# Fitting a minibinder to a Corynebacterium PIN domain

The surface this binder covers belongs to a PIN domain-containing protein from Corynebacterium. It spans several helices and a loop, with hydrophobic side chains set among polar and charged ones. The binder has 90 residues and initially docks mainly through its second helix. Every structure and binding effect here is computed, not measured.

Target sequence: MRVYFIDTSVLDNLLEIPKKSQDREQVKNDFSKRQSENSRFILPITAVIETGNHIAQLSDGQVRRAIAEKFSQMLELTAQRQAPWILHDFQWNKEFITELISQHRAGQTMVELMMQQVGGGDLCILTERELYRRATGITAEVWTYDTMLASST

Starting binder: MEEEEFSKDDEEALDLIIKLVLIFNLSSYPDNFDELFKEIKKNARFYFLIFMGGDPNSPDSEKFIKKVKKELKKEYKKLKKKKKKKKKKK

Backbone model:
Amino acid sequence: MRVYFIDTSVLDNLLEIPKKSQDREQVKNDFSKRQSENSRFILPITAVIETGNHIAQLSDGQVRRAIAEKFSQMLELTAQRQAPWILHDFQWNKEFITELISQHRAGQTMVELMMQQVGGGDLCILTERELYRRATGITAEVWTYDTMLASST
Amino acid sequence: MEEEEFSKDDEEALDLIIKLVLIFNLSSYPDNFDELFKEIKKNARFYFLIFMGGDPNSPDSEKFIKKVKKELKKEYKKLKKKKKKKKKKK
């Protein structure tokens, strides 16, 4: 069984966010293929936060409303367990922060990765993935169309 | 004057979803279409929202689900026949 953490670029494409959805056809195909392969998808909170920020920053009020409504409906289906992904049940605690800072499996600290311009959201996904591995024994993949994050996984 | 509720591109997306799901899930649910459809139905409103641009709370979502069931059943029967022929050759 393969496990994927879904990043913001996947949501941006699925929701057709202007200037952030040029990969939408590939995302649709990959999603269908990976769903058909009985893959597990995890929706991290950072993807929700960053996608929400992208929507709120849209200047066209009609477009902003339409995509916000679609995002709201998507999250409602997620809460009803009627979406193809699950939420990661982890705690915002000392263990999370310690792993966020040290980044044990990367071989580089948070500071070193940020000097390479790895963003805070990406670091949180990598941290969630490590905590998931400790709990389950499964090394999850990160599903992204961002070449920087893809290079770091 | 009849217009399809789903565009040609939407029909192609539906066909892709059905084929991929059916092909890869048959190993998990051989000879049990009802269980296969139950799993696919679970997320059908999500697929309608995201891939078809439809309102998951509208009656059109139920029309979409019925169409998915119909097309999935056709593909399921074809793949079941194909498996039967392979077993006889072995």

## Trial 1: p.Ile17Asp + p.Phe46Arg

Binder Ile17 has no steady target contact, while Phe46 rests against the target's Phe31, Met74, Ala83, Pro84 and Trp85. Predicted binding is much weaker, with no reliable docking, and the edits are dropped. A charge in that hydrophobic pocket is probably costly, though Asp17 may also contribute.

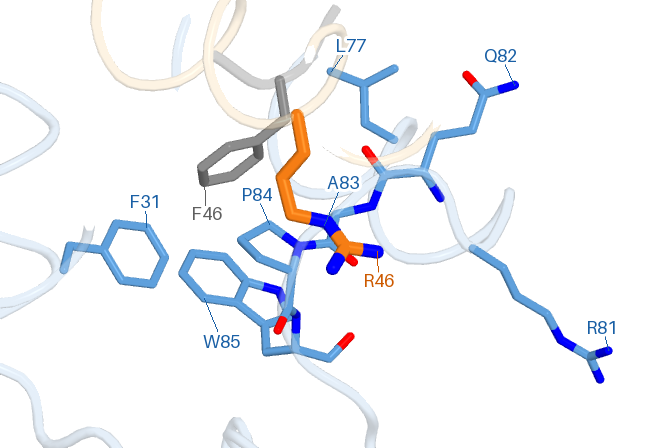
The p.Phe46Arg edit, overlaid on the earlier pose near target Phe31, Pro84 and Trp85, with the old side chain gray, the new one orange and target residues blue. Here and below, any dashes link polar atoms that lie close in one sampled model; the description keeps to bonds found in a majority of the models.

## Trial 2: p.Ile23Gly + p.Phe24Tyr + p.Ile50Leu

Binder Ile23 and Phe24 make no lasting contact. Ile50 meets target Leu14 and Met74, and its backbone hydrogen-bonds to target Arg24. The modelled interface improves, making this the best design so far.

Leu50 keeps those contacts and adds target Lys70, while Gly23 and Tyr24 graze target Ser36. Leucine branches farther from the backbone than isoleucine and may fit better, but the three edits cannot be separated.

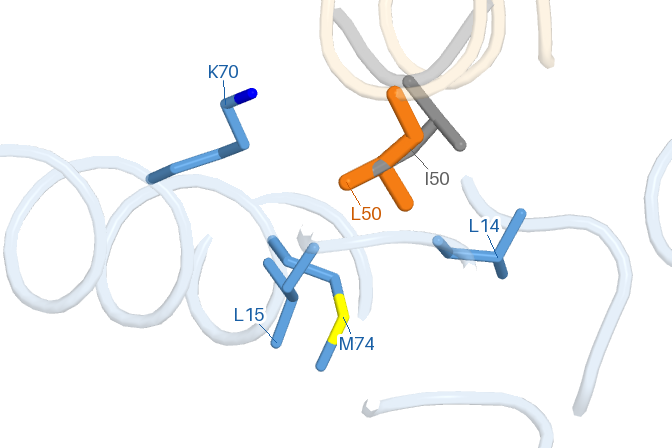
The p.Ile50Leu edit beside target Leu14, Lys70 and Met74.

## Trial 3: p.Asn43Arg + p.Tyr47Ile

Binder Asn43 sits against target Ala83 and Pro84, hydrogen-bonding to the Ala83 backbone. Tyr47 brushes target Gln35 and Pro84. The pair is predicted to impair binding severely and is not kept.

Arg43 preserves the asparagine's contacts, but Ile47 loses touch, and binder Phe51 parts from target Arg24 and Phe31. The helix may have shifted unfavorably, despite new hydrogen bonds from binder Arg45.

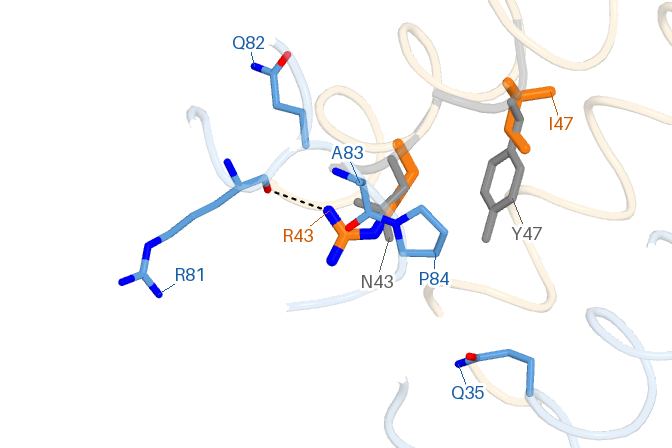
The p.Asn43Arg + p.Tyr47Ile edits near target Gln35, Ala83 and Pro84.

## Trial 4: p.Leu20Phe + p.Leu49His + p.Phe51Tyr

Binder Leu20 skims target Ser32. Leu49 lies against target Lys70, Gln73 and Met74, and Phe51 against target Leu14, Lys28 and Phe31. The modelled interface deteriorates sharply, leaving no dependable pose, so the edits are discarded. Histidine and tyrosine bring polar groups into snug, largely nonpolar contacts, a plausible cause.

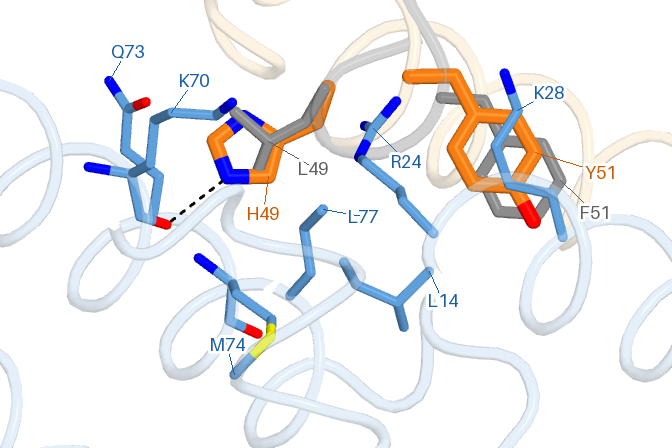
The p.Leu49His + p.Phe51Tyr edits near target Leu14, Lys28, Gln73 and Met74.

## Trial 5: p.Lys42Ser + p.Asn43His + p.Arg45Pro

Binder Lys42 lightly touches target Arg81 and Gln82, Asn43 bonds to target Ala83, and Arg45 grazes target Leu77. Predicted binding is weaker, and the best design so far stands.

His43 retains the hydrogen bond but trades target Pro84 for Gln82, and binder Phe51 again loses target Arg24 and Phe31. Proline lacks the backbone NH that a helix uses, so Pro45 may distort this one.

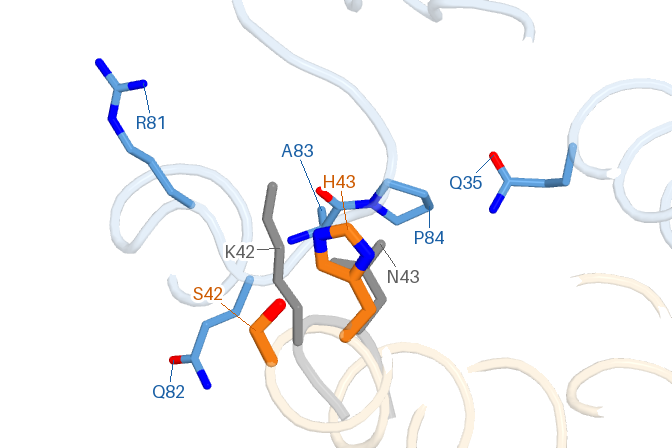
The p.Lys42Ser + p.Asn43His edits beside target Arg81 through Pro84.

## Trial 6: p.Leu20Met + p.Ser27Thr

Binder Leu20 only just reaches target Ser32, and Ser27 has no stable contact. Predicted binding is essentially unchanged, and neither edit is retained.

Met20 settles onto target Ser32 and Gln35, while Thr27 stays clear. Binder Phe51 loses target Leu14 and Arg24, perhaps cancelling the gain.

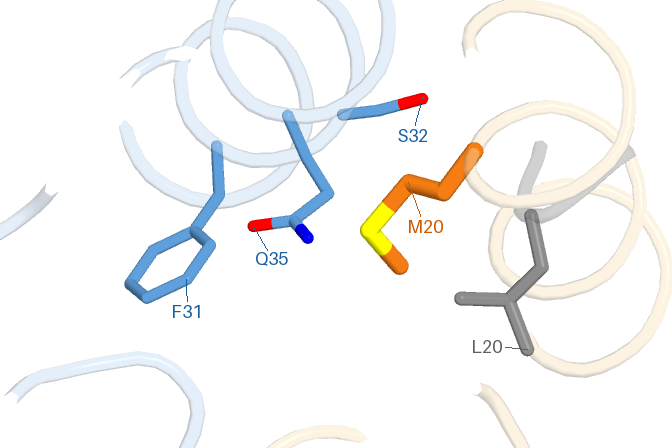
The p.Leu20Met edit beside target Phe31, Ser32 and Gln35.

## Trial 7: p.Lys42Gln + p.Arg45Lys + p.Leu49Ala

Binder Lys42 and Arg45 touch the target only lightly, whereas Leu49 covers target Lys70, Gln73 and Met74. These edits are predicted to destabilize the complex greatly, giving no trustworthy pose, and are dropped. Alanine is probably too short to fill the leucine's place, although the other edits remain suspects.

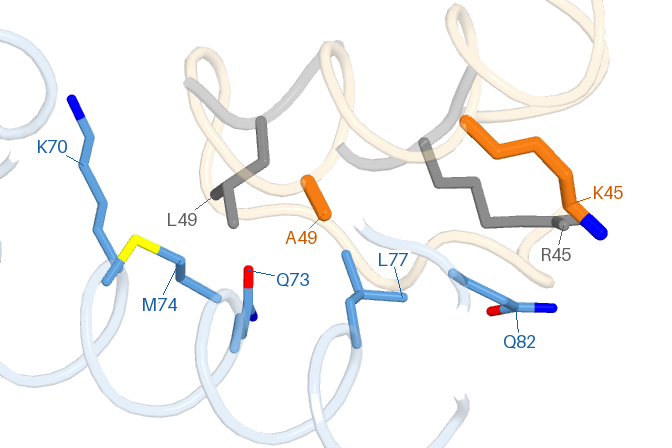
The p.Arg45Lys + p.Leu49Ala edits near target Lys70, Gln73, Met74 and Leu77.

## Trial 8: p.Leu50Asn + p.Phe51Arg

Binder Leu50 and Phe51 together cover target Leu14, Lys28, Phe31, Lys70 and Met74, and both backbones bond to target Arg24. Predicted binding is far weaker, with no convincing placement, and the pair is set aside. Hydrophobic packing is likely lost, and arginine would add positive charge near the target's Arg24 and Lys28.

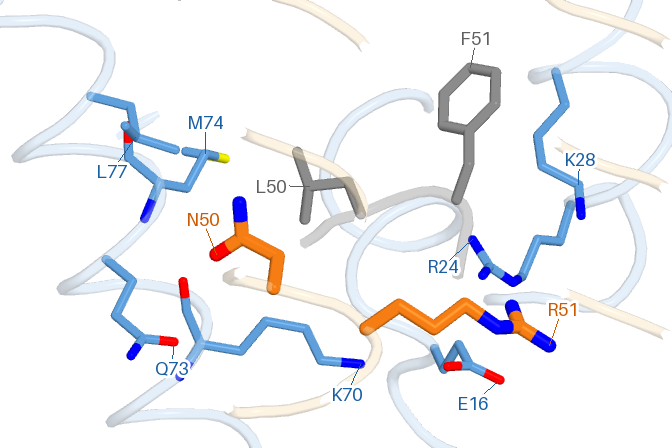
The p.Leu50Asn + p.Phe51Arg edits, overlaid on the earlier pose near target Arg24, Lys28 and Met74.

## Trial 9: p.Arg45Lys + p.Phe46Leu

Binder Arg45 brushes target Leu77, and Phe46 now rests on target Ala83, Pro84 and Trp85. The modelled interface holds about level, so the edits are not adopted.

Lys45 contacts target Leu77, and Leu46 keeps the phenylalanine's partners while adding target Met74 and Leu77. Binder Leu50, however, loses target Lys70 and Met74. The pocket apparently accepts a hydrophobic side chain without a ring. Lys45 also looks less likely to explain trial 7.

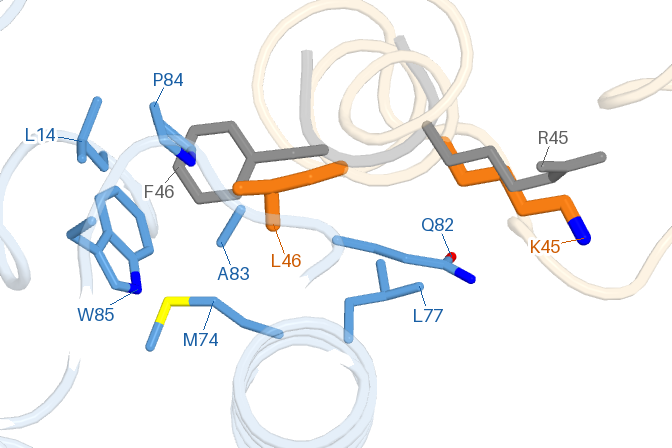
The p.Arg45Lys + p.Phe46Leu edits beside target Met74, Leu77, Pro84 and Trp85.

## Trial 10: p.Lys19Arg + p.Tyr47Arg + p.Phe51Leu

Binder Lys19 grazes target Ser32, Tyr47 grazes target Gln35 and Pro84, and Phe51 nestles against target Leu14, Lys28 and Phe31. Predicted binding is much weaker, the docking is uncertain, and the edits are dropped. Position 51 may need phenylalanine's particular flat, nonpolar shape, though either new arginine could be responsible.

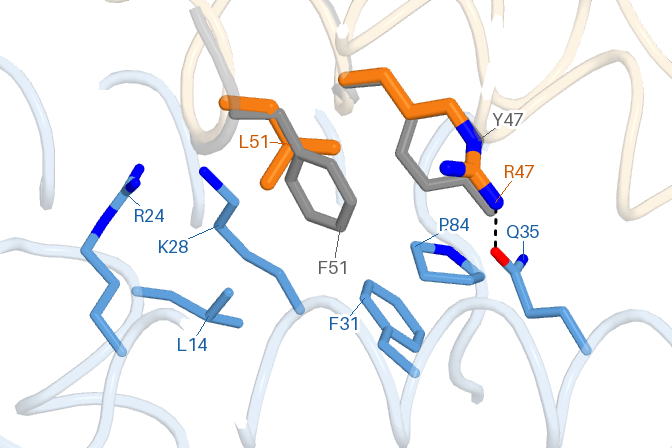
The p.Tyr47Arg + p.Phe51Leu edits near target Leu14, Lys28, Phe31 and Gln35.

## Trial 11: p.Leu14Ile + p.Leu20Met

The binder's own Leu14 has no steady target contact, and its Leu20 skims target Ser32. The pair is predicted to stabilize the complex substantially and becomes the best design so far.

Met20 lies across target Ser32 and Gln35 and forms a backbone-to-backbone hydrogen bond with target Ser36. Binder Leu16 gains target Asn29 and Ser32, while Ile14 remains out of contact. The first helix seems to seat more closely, perhaps helped by methionine's flexibility. Yet Met20 brought no net gain in trial 6, so it cannot take sole credit.

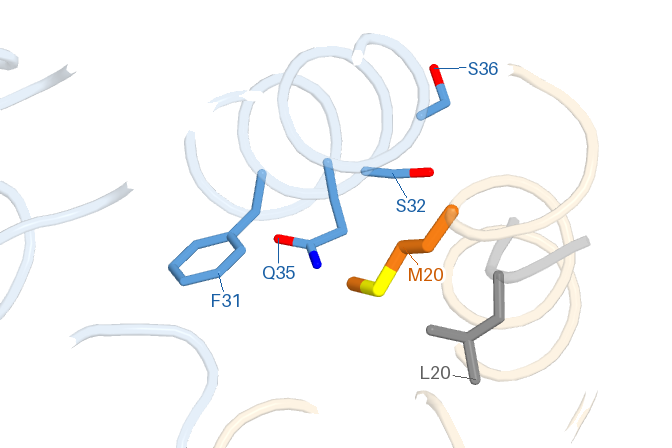
The p.Leu20Met edit beside target Ser32, Gln35 and Ser36.

## Trial 12: p.Ala13Asp + p.Lys69Arg

Neither binder Ala13 nor Lys69 touches the target consistently. Predicted binding stays about the same, and the edits are left behind.

Asp13 forms a salt bridge with target Lys28 but also approaches target Glu25, so attraction and repulsion may cancel. Arg69 finds no steady partner.

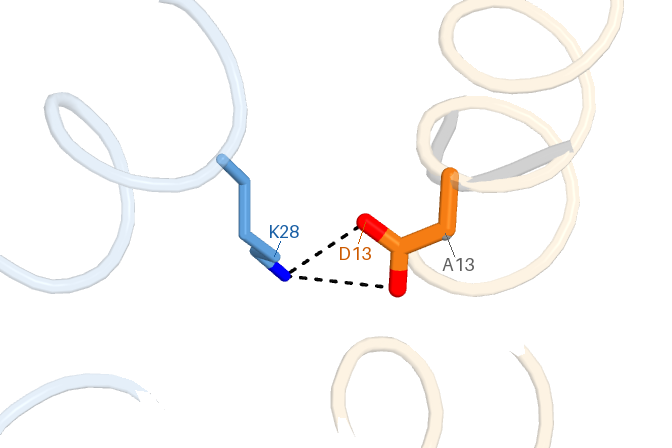
The p.Ala13Asp edit beside target Lys28.

## Trial 13: p.Lys19Arg + p.Tyr24Trp + p.Asn43Thr

Binder Lys19 brushes target Ser32 and Ser36. Tyr24 now rests on target Asn38 and shares a backbone hydrogen bond with Ser36, while Asn43 holds target Gln82 through Pro84. The modelled interface deteriorates markedly, and the edits are not kept.

Arg19 grazes only target Ser36, and Trp24 bonds instead to the target's Gln35 backbone. Thr43 leaves the loop, and binder Met20 loses its bond to target Ser36. Disturbing both ends of this hydrogen-bonded stretch of interface probably explains the drop.

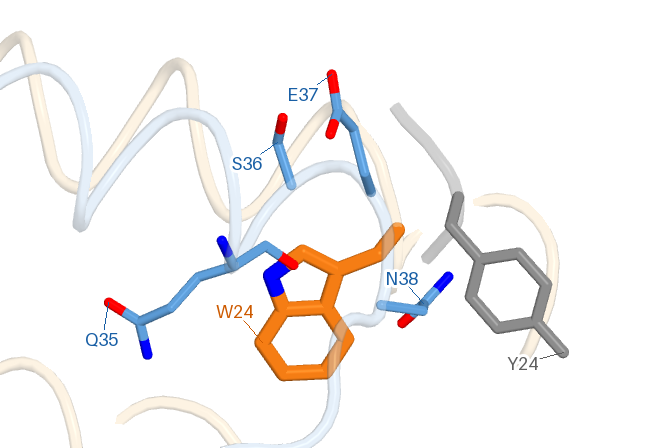
The p.Tyr24Trp edit beside target Gln35, Ser36 and Asn38.

## Trial 14: p.Arg45Met + p.Phe46Tyr + p.Leu49Asn

Binder Arg45 contacts target Leu77 and hydrogen-bonds to Gln82. Phe46 fills the pocket by target Phe31 and Trp85, and Leu49 covers target Lys70, Gln73 and Met74. The combination is predicted to impair binding severely, yielding no credible pose, and is discarded. Tyr46 and Asn49 would bury polar groups, while Met45 cannot keep the arginine's bond. Any of these could matter.

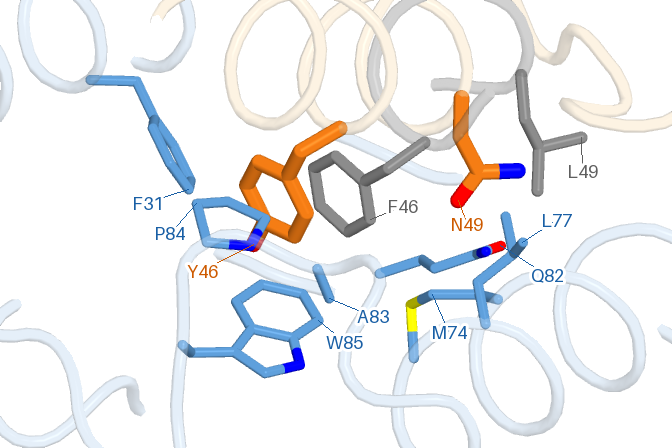
The p.Phe46Tyr + p.Leu49Asn edits, overlaid on the earlier pose near target Phe31, Met74 and Trp85.

## Trial 15: p.Phe6Tyr + p.Lys19Arg + p.Asn43His

Binder Phe6 has no lasting target contact, Lys19 skims target Ser32 and Ser36, and Asn43 holds target Gln82 through Pro84. Predicted binding is weaker, so these edits are dropped.

The new residues reproduce the old contacts, which therefore explain little. Binder Met20 does lose its bond to target Ser36, as in trial 13, which also carried Arg19 and replaced Asn43.

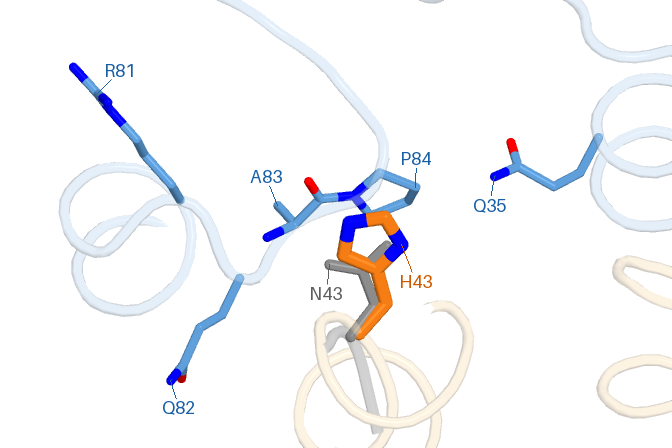
The p.Asn43His edit beside target Gln82, Ala83 and Pro84.

## What this target wants

The best design overall comes from trial 11 and carries p.Leu14Ile + p.Leu20Met + p.Ile23Gly + p.Phe24Tyr + p.Ile50Leu. Its predicted binding is much stronger than the starting binder's, and its interface is modelled with confidence.

Final binder: MEEEEFSKDDEEAIDLIIKMVLGYNLSSYPDNFDELFKEIKKNARFYFLLFMGGDPNSPDSEKFIKKVKKELKKEYKKLKKKKKKKKKKK

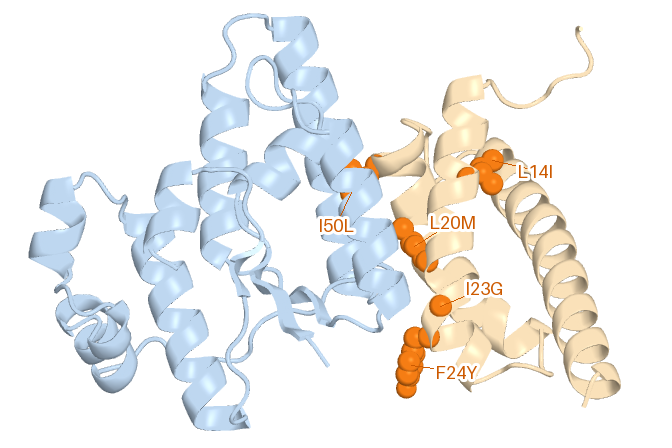
The final complex, with the target pale blue, the binder pale orange and side chains that differ from the start as orange spheres.

The predictions favor a hydrophobic face on the binder's second helix: phenylalanine or leucine at 46 against target Pro84 and Trp85, leucines at 49 and 50 around target Met74, and phenylalanine at 51 against target Lys28 and Phe31. At the edge, they favor Asn43 bonding to the target's Ala83 backbone, with arginine or lysine at 45 by target Leu77. On the first helix, binder Leu16, Met20 and Tyr24 follow the target from Lys28 to Asn38, adding backbone hydrogen bonds.

They argue against polar or charged replacements at binder positions 46 and 49 to 51, shrinking Leu49 or Phe51, and replacing Asn43. Every variant with such a change fares worse, though always alongside other edits. A salt bridge placed next to a like charge brings no evident predicted gain.